# Sequence Changes in a Minibinder Designed Against D-Amino Acid Aminotransferase

The target was D-amino acid aminotransferase from a Gemmatimonadota bacterium.

Target sequence: MSIVFLDGDFIQKDEAKISPDDRGFLLADGVYEVTPFYNGVPFSLDRHMARLERSLAWMRINYSLDGLEEIHKQLIRVNEFQDAPSSYVYVQITRGAAPRTHYFPQEDVEPTVYAFARTWQRPSPERWAQGFSPDDRT

Starting minibinder: MSVAQRMARDPGFVQRVKDTLRADGHDTSNVTIQVFPLGEDEEEEFLVLVFFNGDLNDSVALEVDEYRNPEIVAE

The two are predicted to dock like this:
């Protein structure tokens, strides 16, 4: 059972209920970033955070990235991915729970932060290096 | 516009991602496709996340080689 991060809490994935009618467009009104980890070590995390910060500014979402790098590392630790050859952390930050009414922009609406970690299995280099024939059965 | 953003908007690439998912048995009628560079440069390798039916808890990851051939790497 995997652990996710939701708005300040590390909780079991099946306890992180993400409503289908969540505030705003789930993937359209937010910013997203993926940072790879190799053997538990982040790759270019500072550049991914810089890109995320630019995205937040472009979307005009008022969220401080303070502590977010530590959240990445904690997700890897609590899921025990320190020895995984390849894993990643996905982060989504949305404008937050705004009423669906005809509001003026609200300065006190807290952004929603959701993050998770997953391992992956890289494709065989032999398969990609060759692509096709003579053994290709695509 | 970055390489990843262009890939995510390229109908040919989107179709290849959907074809790969359908070959693995996934229903692609309602998906959100996001492309992320894995390295420091915009053109090396990419991770593609596909979310089904707007559900952040239901996704597949694909890795994409230099010829933009997606392969499922996490379910």
């Amino acid at each position: 059972m995997s652990i996710v991060f939701l708005d300040g809490d590390f909780i079991q994935k099946d306890e992180a209920k993400i409503s289908p009618d969540d505030r705003g467009f789930l993937l359209a009104d937010g910013v997203y970033e993926v940072t790879p980890f190799y053997n538990g070590v982040p790759f270019s995390l500072d550049r991914h955070m810089a890109r995320l910060e630019r995205s937040l500014a472009w979307m005009r979402i008022n969220y401080s990235l303070d502590g977010l790098e530590e959240i990445h590392k904690q997700l890897i630790r609590v899921n025990e991915f320190q020895d995984a050859p390849s894993s990643y952390v996905y982060v989504q930050i949305t404008r937050g729970a705004a009423p669906r009414t005809h509001y003026f922009p609200q300065e006190d609406v807290e952004p929603t932060v959701y993050a998770f970690a997953r391992t992956w299995q890289r494709p065989s280099p032999e398969r990609w290096a060759q692509g096709f024939s003579p053994d290709d059965r695509t | 516009m970055s390489v990843a953003q262009r890939m995510a908007r390229d109908p040919g690439f989107v179709q290849r991602v959907k074809d790969t998912l359908r070959a693995d048995g996934h229903d692609t009628s309602n998906v959100t496709i996001q492309v992320f560079p894995l390295g420091e440069d915009e053109e090396e390798e990419f991770l593609v996340l596909v979310f089904f039916n707007g559900d952040l808890n239901d996704s597949v990851a694909l890795e994409v080689d230099e010829y933009r051939n997606p392969e499922i790497v996490a379910e």

All structures and binding effects described here were predicted by computation, and none was measured.

## The binder's strands and adjoining loops

The first variant was Q34E+A61R+E63L. Binder Q34 had rested against target Y32 and hydrogen-bonded to Y90, binder A61 had touched target Y88, and binder E63 had formed a salt bridge with target R122 while contacting P123. The variant scored level with the starting design, which remained the incumbent. E34 only grazed target Y32, R61 brought its positive charge near target R118, and L63 lay against target W120, P123 and W128. Added nonpolar contact may have offset the poorer polar interactions.

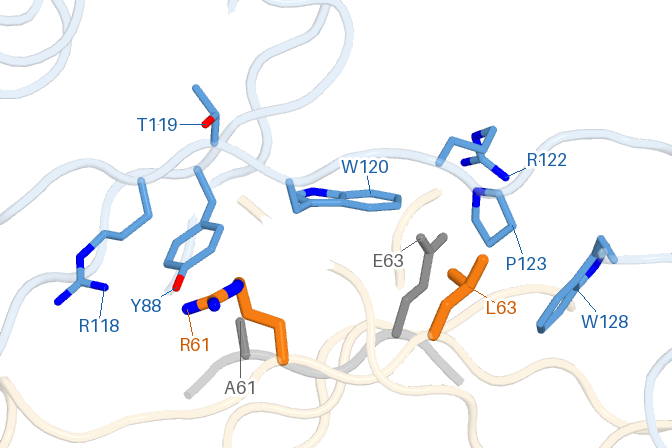
Binder E63L and A61R near target Y88, R118, W120, R122, P123 and W128, with old side chains gray, new ones orange and target residues blue. Here and below, any dashes link polar atoms that lie close in one sampled model; a bond that most other predictions lack is treated as absent in the text.

In L49F+F51R+S59V, binder L49 had contacted target Y88 and Y90, binder F51 had met target Y90 and F116, and binder S59 had hydrogen-bonded to target R118. The calculation strongly disfavored this variant. No reliable binding arrangement emerged. Burying arginine against an aromatic surface was a plausible cost, although the other mutations could also have contributed.

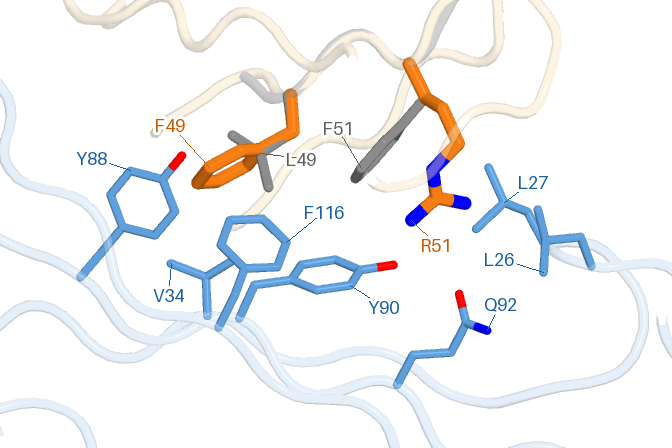
Binder L49F and F51R, overlaid on the incumbent's pose, near target V34, Y88, Y90 and F116.

E63Y+D65L replaced the binder glutamate paired with target R122 and an aspartate lying against target W128. The pair underperformed in silico. Y63 contacted target W120, R122 and P123, and L65 still met target W128, but the binder shifted, reaching target F132 while losing contacts with Y88, R118 and W120 made by its other residues. That displacement may have outweighed the local gains.

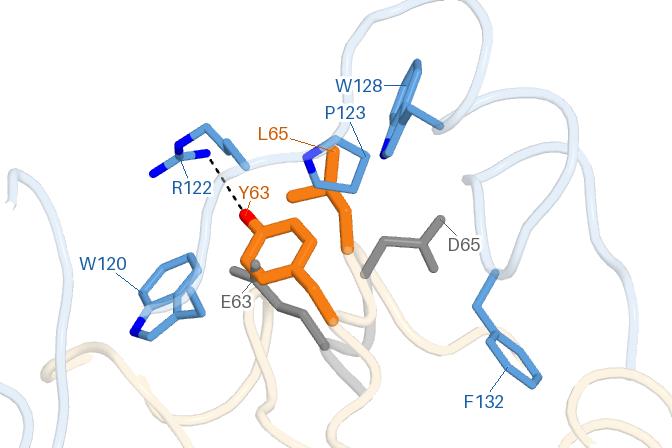
Binder E63Y and D65L with target W120, R122, P123, W128 and F132.

Q34F+S59A+E63Q altered the binder's polar partners for target Y90, R118 and R122, respectively. It scored below the incumbent. F34 stayed against target Y32 without the hydrogen bond to Y90, while A59 and Q63 made only glancing contact with the target. Polar interactions seemed to have been surrendered with little in return.

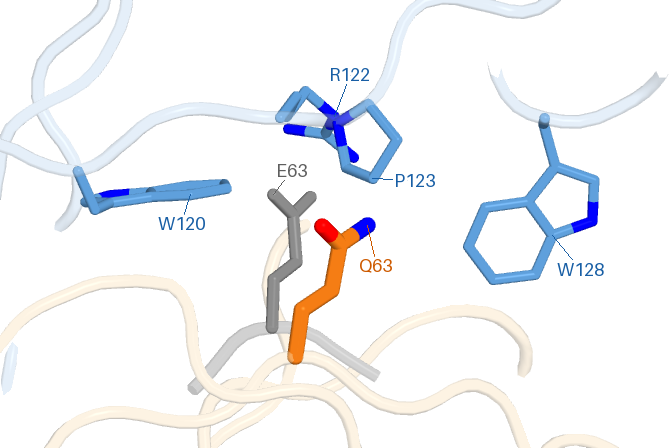
Binder E63Q with target W120, R122, P123 and W128.

Next came L38A+E40K+F51L. Binder L38 had sat against target P36 and W120, binder E40 had touched target F43 and R47 and hydrogen-bonded to S44, and binder F51 had covered target Y90 and F116. The variant fell far below the incumbent and could not be placed reliably on the target. Shrinking two hydrophobic side chains and putting lysine near target R47 were both possible causes.

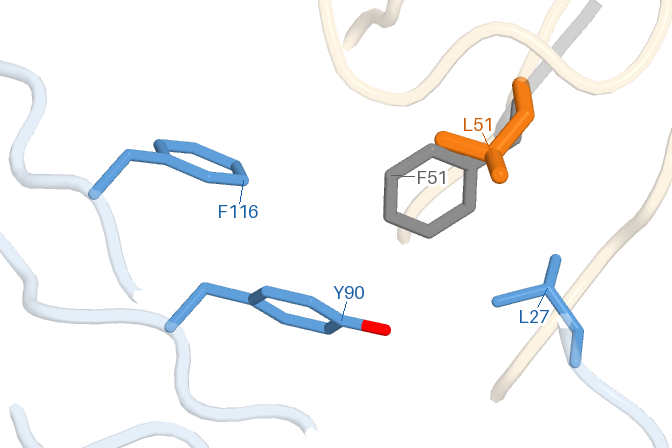
Binder F51L, overlaid on the incumbent's pose, near target L27, Y90 and F116.

N57L+D65A+E71D changed both flanks of the interface. Binder N57 had hydrogen-bonded to target K13 and Y114, binder D65 had touched target W128, and binder E71 had engaged target P123, R127 and W128. This combination underperformed severely in silico. Its placement was too uncertain to interpret, although leucine cannot form side-chain hydrogen bonds, and the shorter aspartate might not have sustained the salt bridge to target R127.

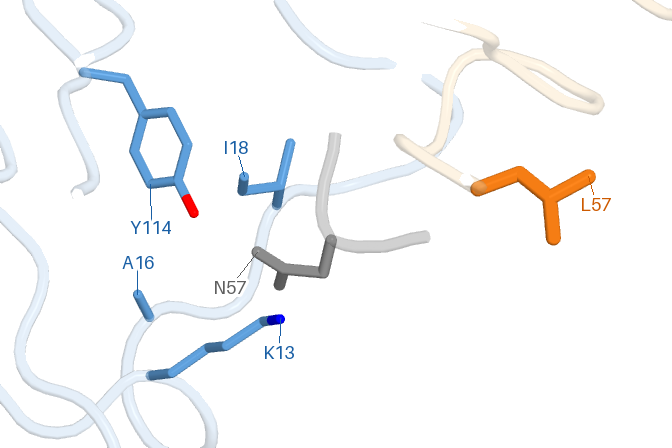
Binder N57L, overlaid on the incumbent's pose, near target K13, A16, I18 and Y114.

In Q34F+L38M+E75Q, binder Q34 had engaged target Y32 and Y90, binder L38 had touched target P36 and W120, and the binder's terminal E75 had grazed target R118. The calculation disfavored the variant. M38 and Q75 reproduced their predecessors' contacts, whereas F34 again lacked the hydrogen bond to target Y90. Both variants containing Q34F had now underperformed, which implicated it without isolating it.

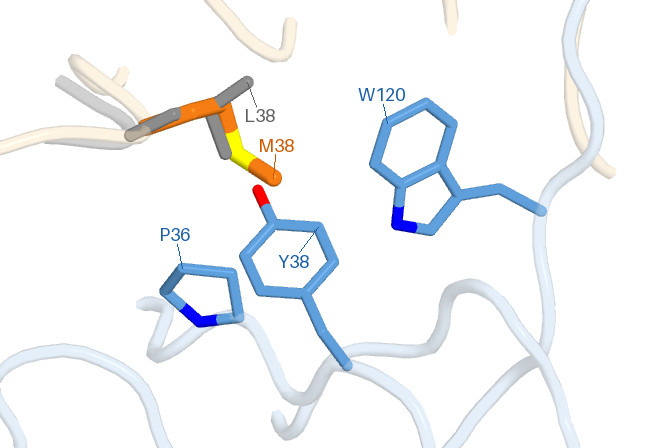
Binder L38M with target P36, Y38 and W120.

E44A+L49I+S59D changed a binder glutamate with no persistent target contact, the leucine against target Y88 and Y90, and the serine bonded to target R118. It scored below the incumbent. D59 gained a salt bridge to target R118, but I49 exchanged target Y90 for V34, and binder L56 and A74 lost contact with target Q92 and W120, respectively. The new charge pair apparently did not compensate for the altered packing.

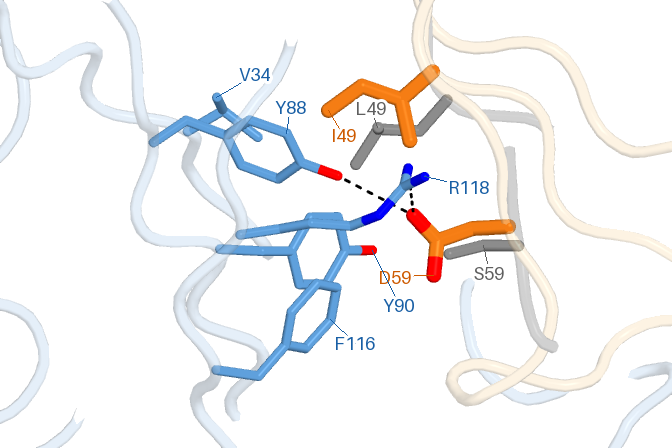
Binder S59D and L49I with target V34, Y88, Y90, F116 and R118.

## The end of the binder's first strand and its loop around position 56

The single mutation P37H replaced a binder proline that lay against R51 in a target helix. It outperformed the starting design in silico and became the incumbent. H37 touched the same arginine, so the contacts did not explain the gain. Histidine may have suited the binder's strand better than proline, which constrains the backbone and lacks an amide hydrogen.

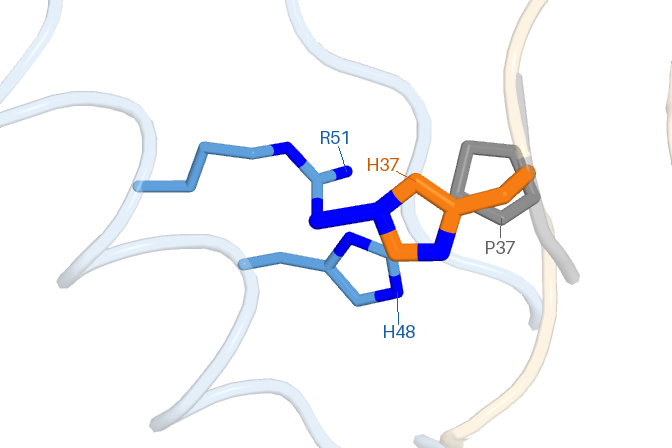
Binder P37H with target H48 and R51.

L56Q+E63K+E75D was built on this background, where binder L56 contacted target I18, F25, Q92 and Y114, binder E63 paired with target R122, and binder E75 brushed target R118. The variant was disfavored by the calculation. Q56 lost target Q92, K63 lost the salt bridge and scarcely reached target W120, and D75 had no lasting partner. Both the added polarity at binder position 56 and the positive charge near target R122 were plausible liabilities.

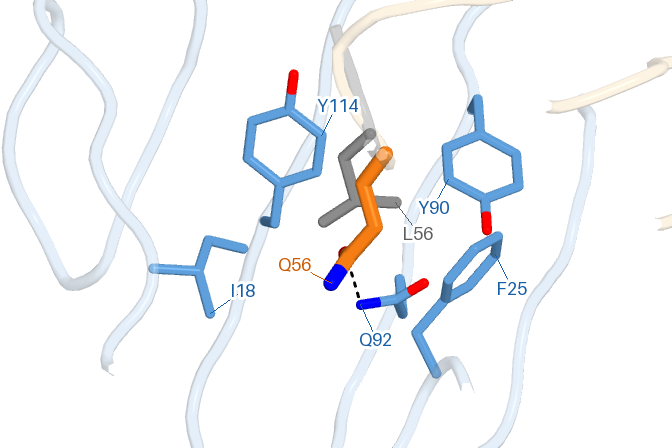
Binder L56Q with target I18, F25, Q92 and Y114.

D55F changed only a binder loop aspartate that made marginal contact with target F25. It scored far below the incumbent, and no dependable pose was obtained. The aspartate's sparse contacts did not account for so large an effect. It may have supported the shape of the loop carrying binder L56 and N57.

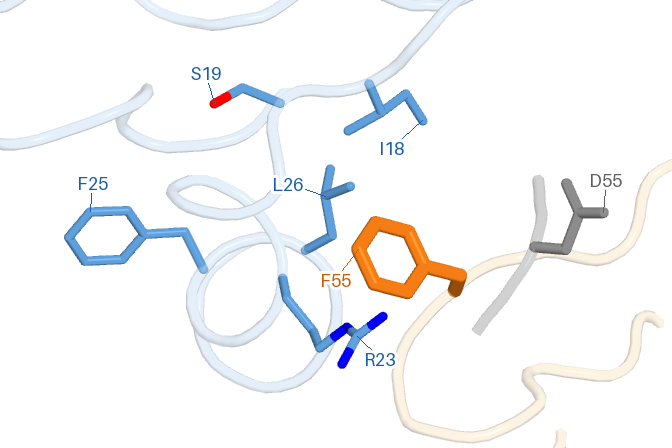
Binder D55F with target I18, S19, R23, F25 and L26.

In E40D+L56R+A61I, binder E40 had touched target R47, binder L56 had sat among target I18, F25, Q92 and Y114, and binder A61 had met target Y88. The calculation disfavored it heavily. Nevertheless, D40 formed a salt bridge with target R47, R56 added a salt bridge to target D22 and a hydrogen bond to Q92, and I61 touched target Y88 and R118. Stripping water from arginine in a largely hydrophobic site may have cost more than these interactions returned. The bulkier I61 may also have crowded binder L49, which lost contact with target Y88.

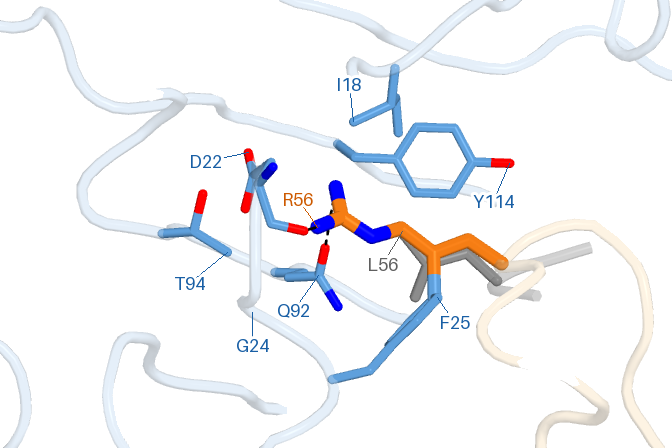
Binder L56R with target I18, D22, F25, Q92 and Y114.

## The surface around target R118 and W120

L38I+E75Q altered the binder leucine resting on target P36 and the terminal glutamate that skimmed target R118. The variant was favored by the calculation, and both mutations joined P37H in the incumbent. I38 contacted target P36 and W120, while Q75 hydrogen-bonded to target Y88 and lay against R118. Either the fit of the branched side chain or the newly engaged terminus could have been responsible.

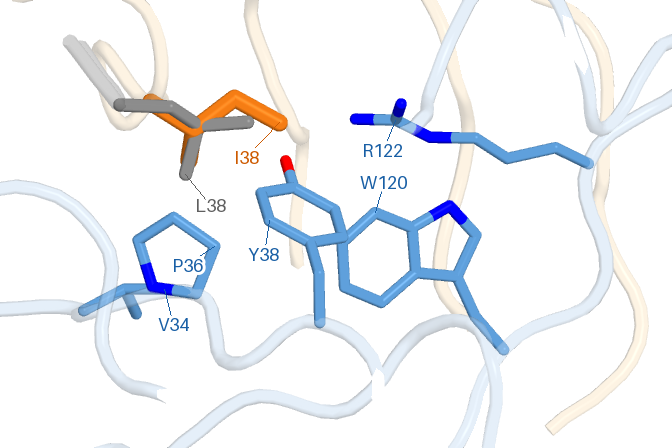
Binder L38I with target V34, P36, Y38 and W120.

I38L+E44S+E63Y restored the binder's leucine beside target P36 and W120 and replaced the uninvolved binder E44. It also removed binder E63, which now hydrogen-bonded to target W120, paired with R122 and touched P123. The variant scored about the same as the incumbent, which was retained. L38 kept the same partners, S44 remained free of the target, Y63 lay against target W120 and P123, and binder L47 regained target W120. Aromatic packing appeared able to substitute for the salt bridge.

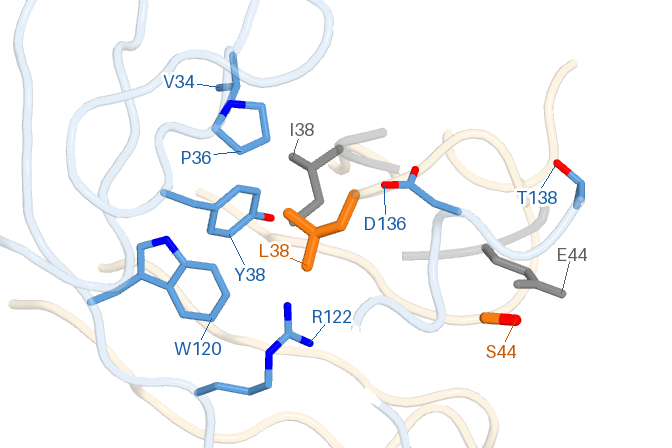
Binder I38L and E44S with target P36, Y38, W120 and R122.

I38M+L56N+E63G changed the binder isoleucine on target P36 and W120, the leucine among target I18, L26, Q92 and Y114, and the glutamate engaging target W120, R122 and P123. It underperformed by a wide margin in silico. M38 added contact with target V34, but N56 lost target L26 and Q92, and G63 made no stable contact. Losses at two separate patches probably outweighed the gains, which included a salt bridge between binder E40 and target R47.

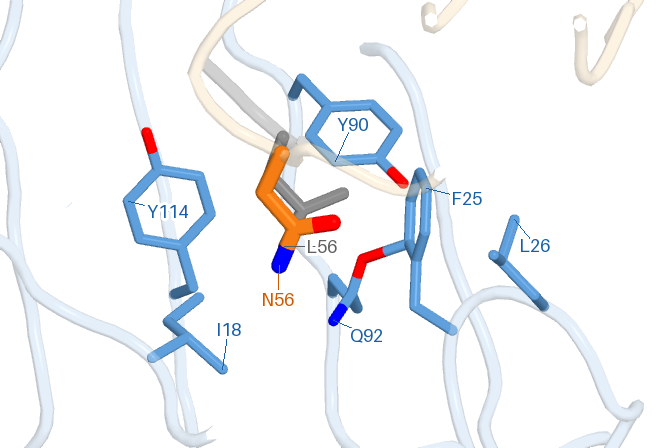
Binder L56N with target I18, L26, Q92 and Y114.

In E44A+E63Y+Q75N, binder E44 had lacked a steady partner, binder E63 had engaged target W120, R122 and P123, and binder Q75 had contacted target Y88 and R118. This variant scored above the incumbent and replaced it. Y63 rested on target W120 and P123, N75 made a backbone hydrogen bond with target R118, and binder L47 again reached target W120, while A44 stayed out of contact. Fuller coverage of the tryptophan may have helped. However, E63Y had also appeared in a disfavored variant and a neutral one, so the gain could not be assigned to tyrosine alone.

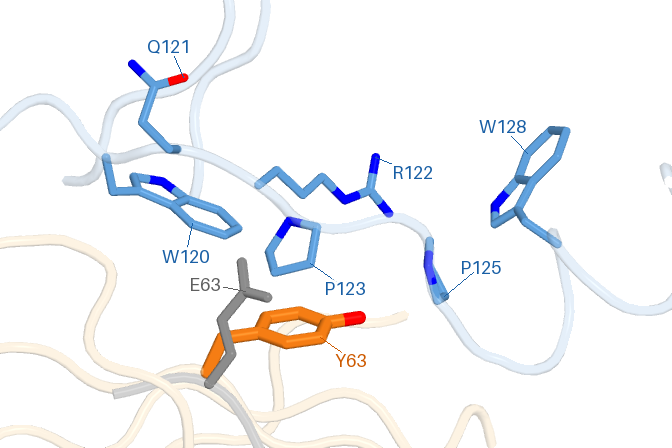
Binder E63Y with target W120, R122, P123 and W128.

## The interface as a whole

The best design carried P37H+L38I+E44A+E63Y+E75N relative to the start. It scored far above the starting design, and its interface was predicted with confidence.

Final sequence: MSVAQRMARDPGFVQRVKDTLRADGHDTSNVTIQVFHIGEDEEAEFLVLVFFNGDLNDSVALYVDEYRNPEIVAN

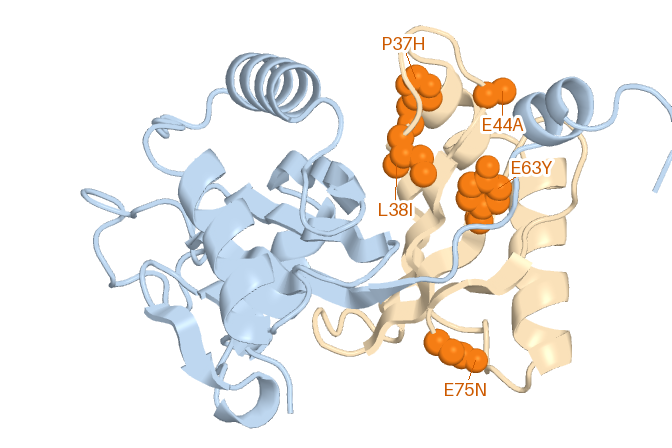
The whole final complex, with the target pale blue, the binder pale orange and side chains that differ from the start as orange spheres.

The predictions favored a hydrophobic binder face, formed by F36, L47, L49, F51 and the small A61, over target Y32, V34, Y88, Y90 and F116. Beside it, the binder's branched I38, aromatic Y63 and nonpolar V73 and A74 gathered around target W120, with binder V73 also making a backbone hydrogen bond to target Q121. On the other flank, every variant that replaced binder L56 with a polar or charged residue underperformed, suggesting a preference for a hydrophobic side chain near target Y114.

Around this core, the favored design used neutral polar residues: binder Q34 for target Y90, binder N57 for target K13 and Y114, and binder S59 and N75 for target R118. Binder E45 retained a salt bridge with target R122. Only two preferences were isolated by single mutations, namely histidine over proline at binder position 37 and aspartate over phenylalanine at position 55.

With less certainty, because the mutations came in groups, the predictions argued against replacing binder E40, F51, S59 or D65, and against phenylalanine at binder position 34, alanine or methionine at 38, and glutamine, lysine or glycine at 63. They favored preserving the packing on the target's aromatic surface over adding salt bridges at its expense.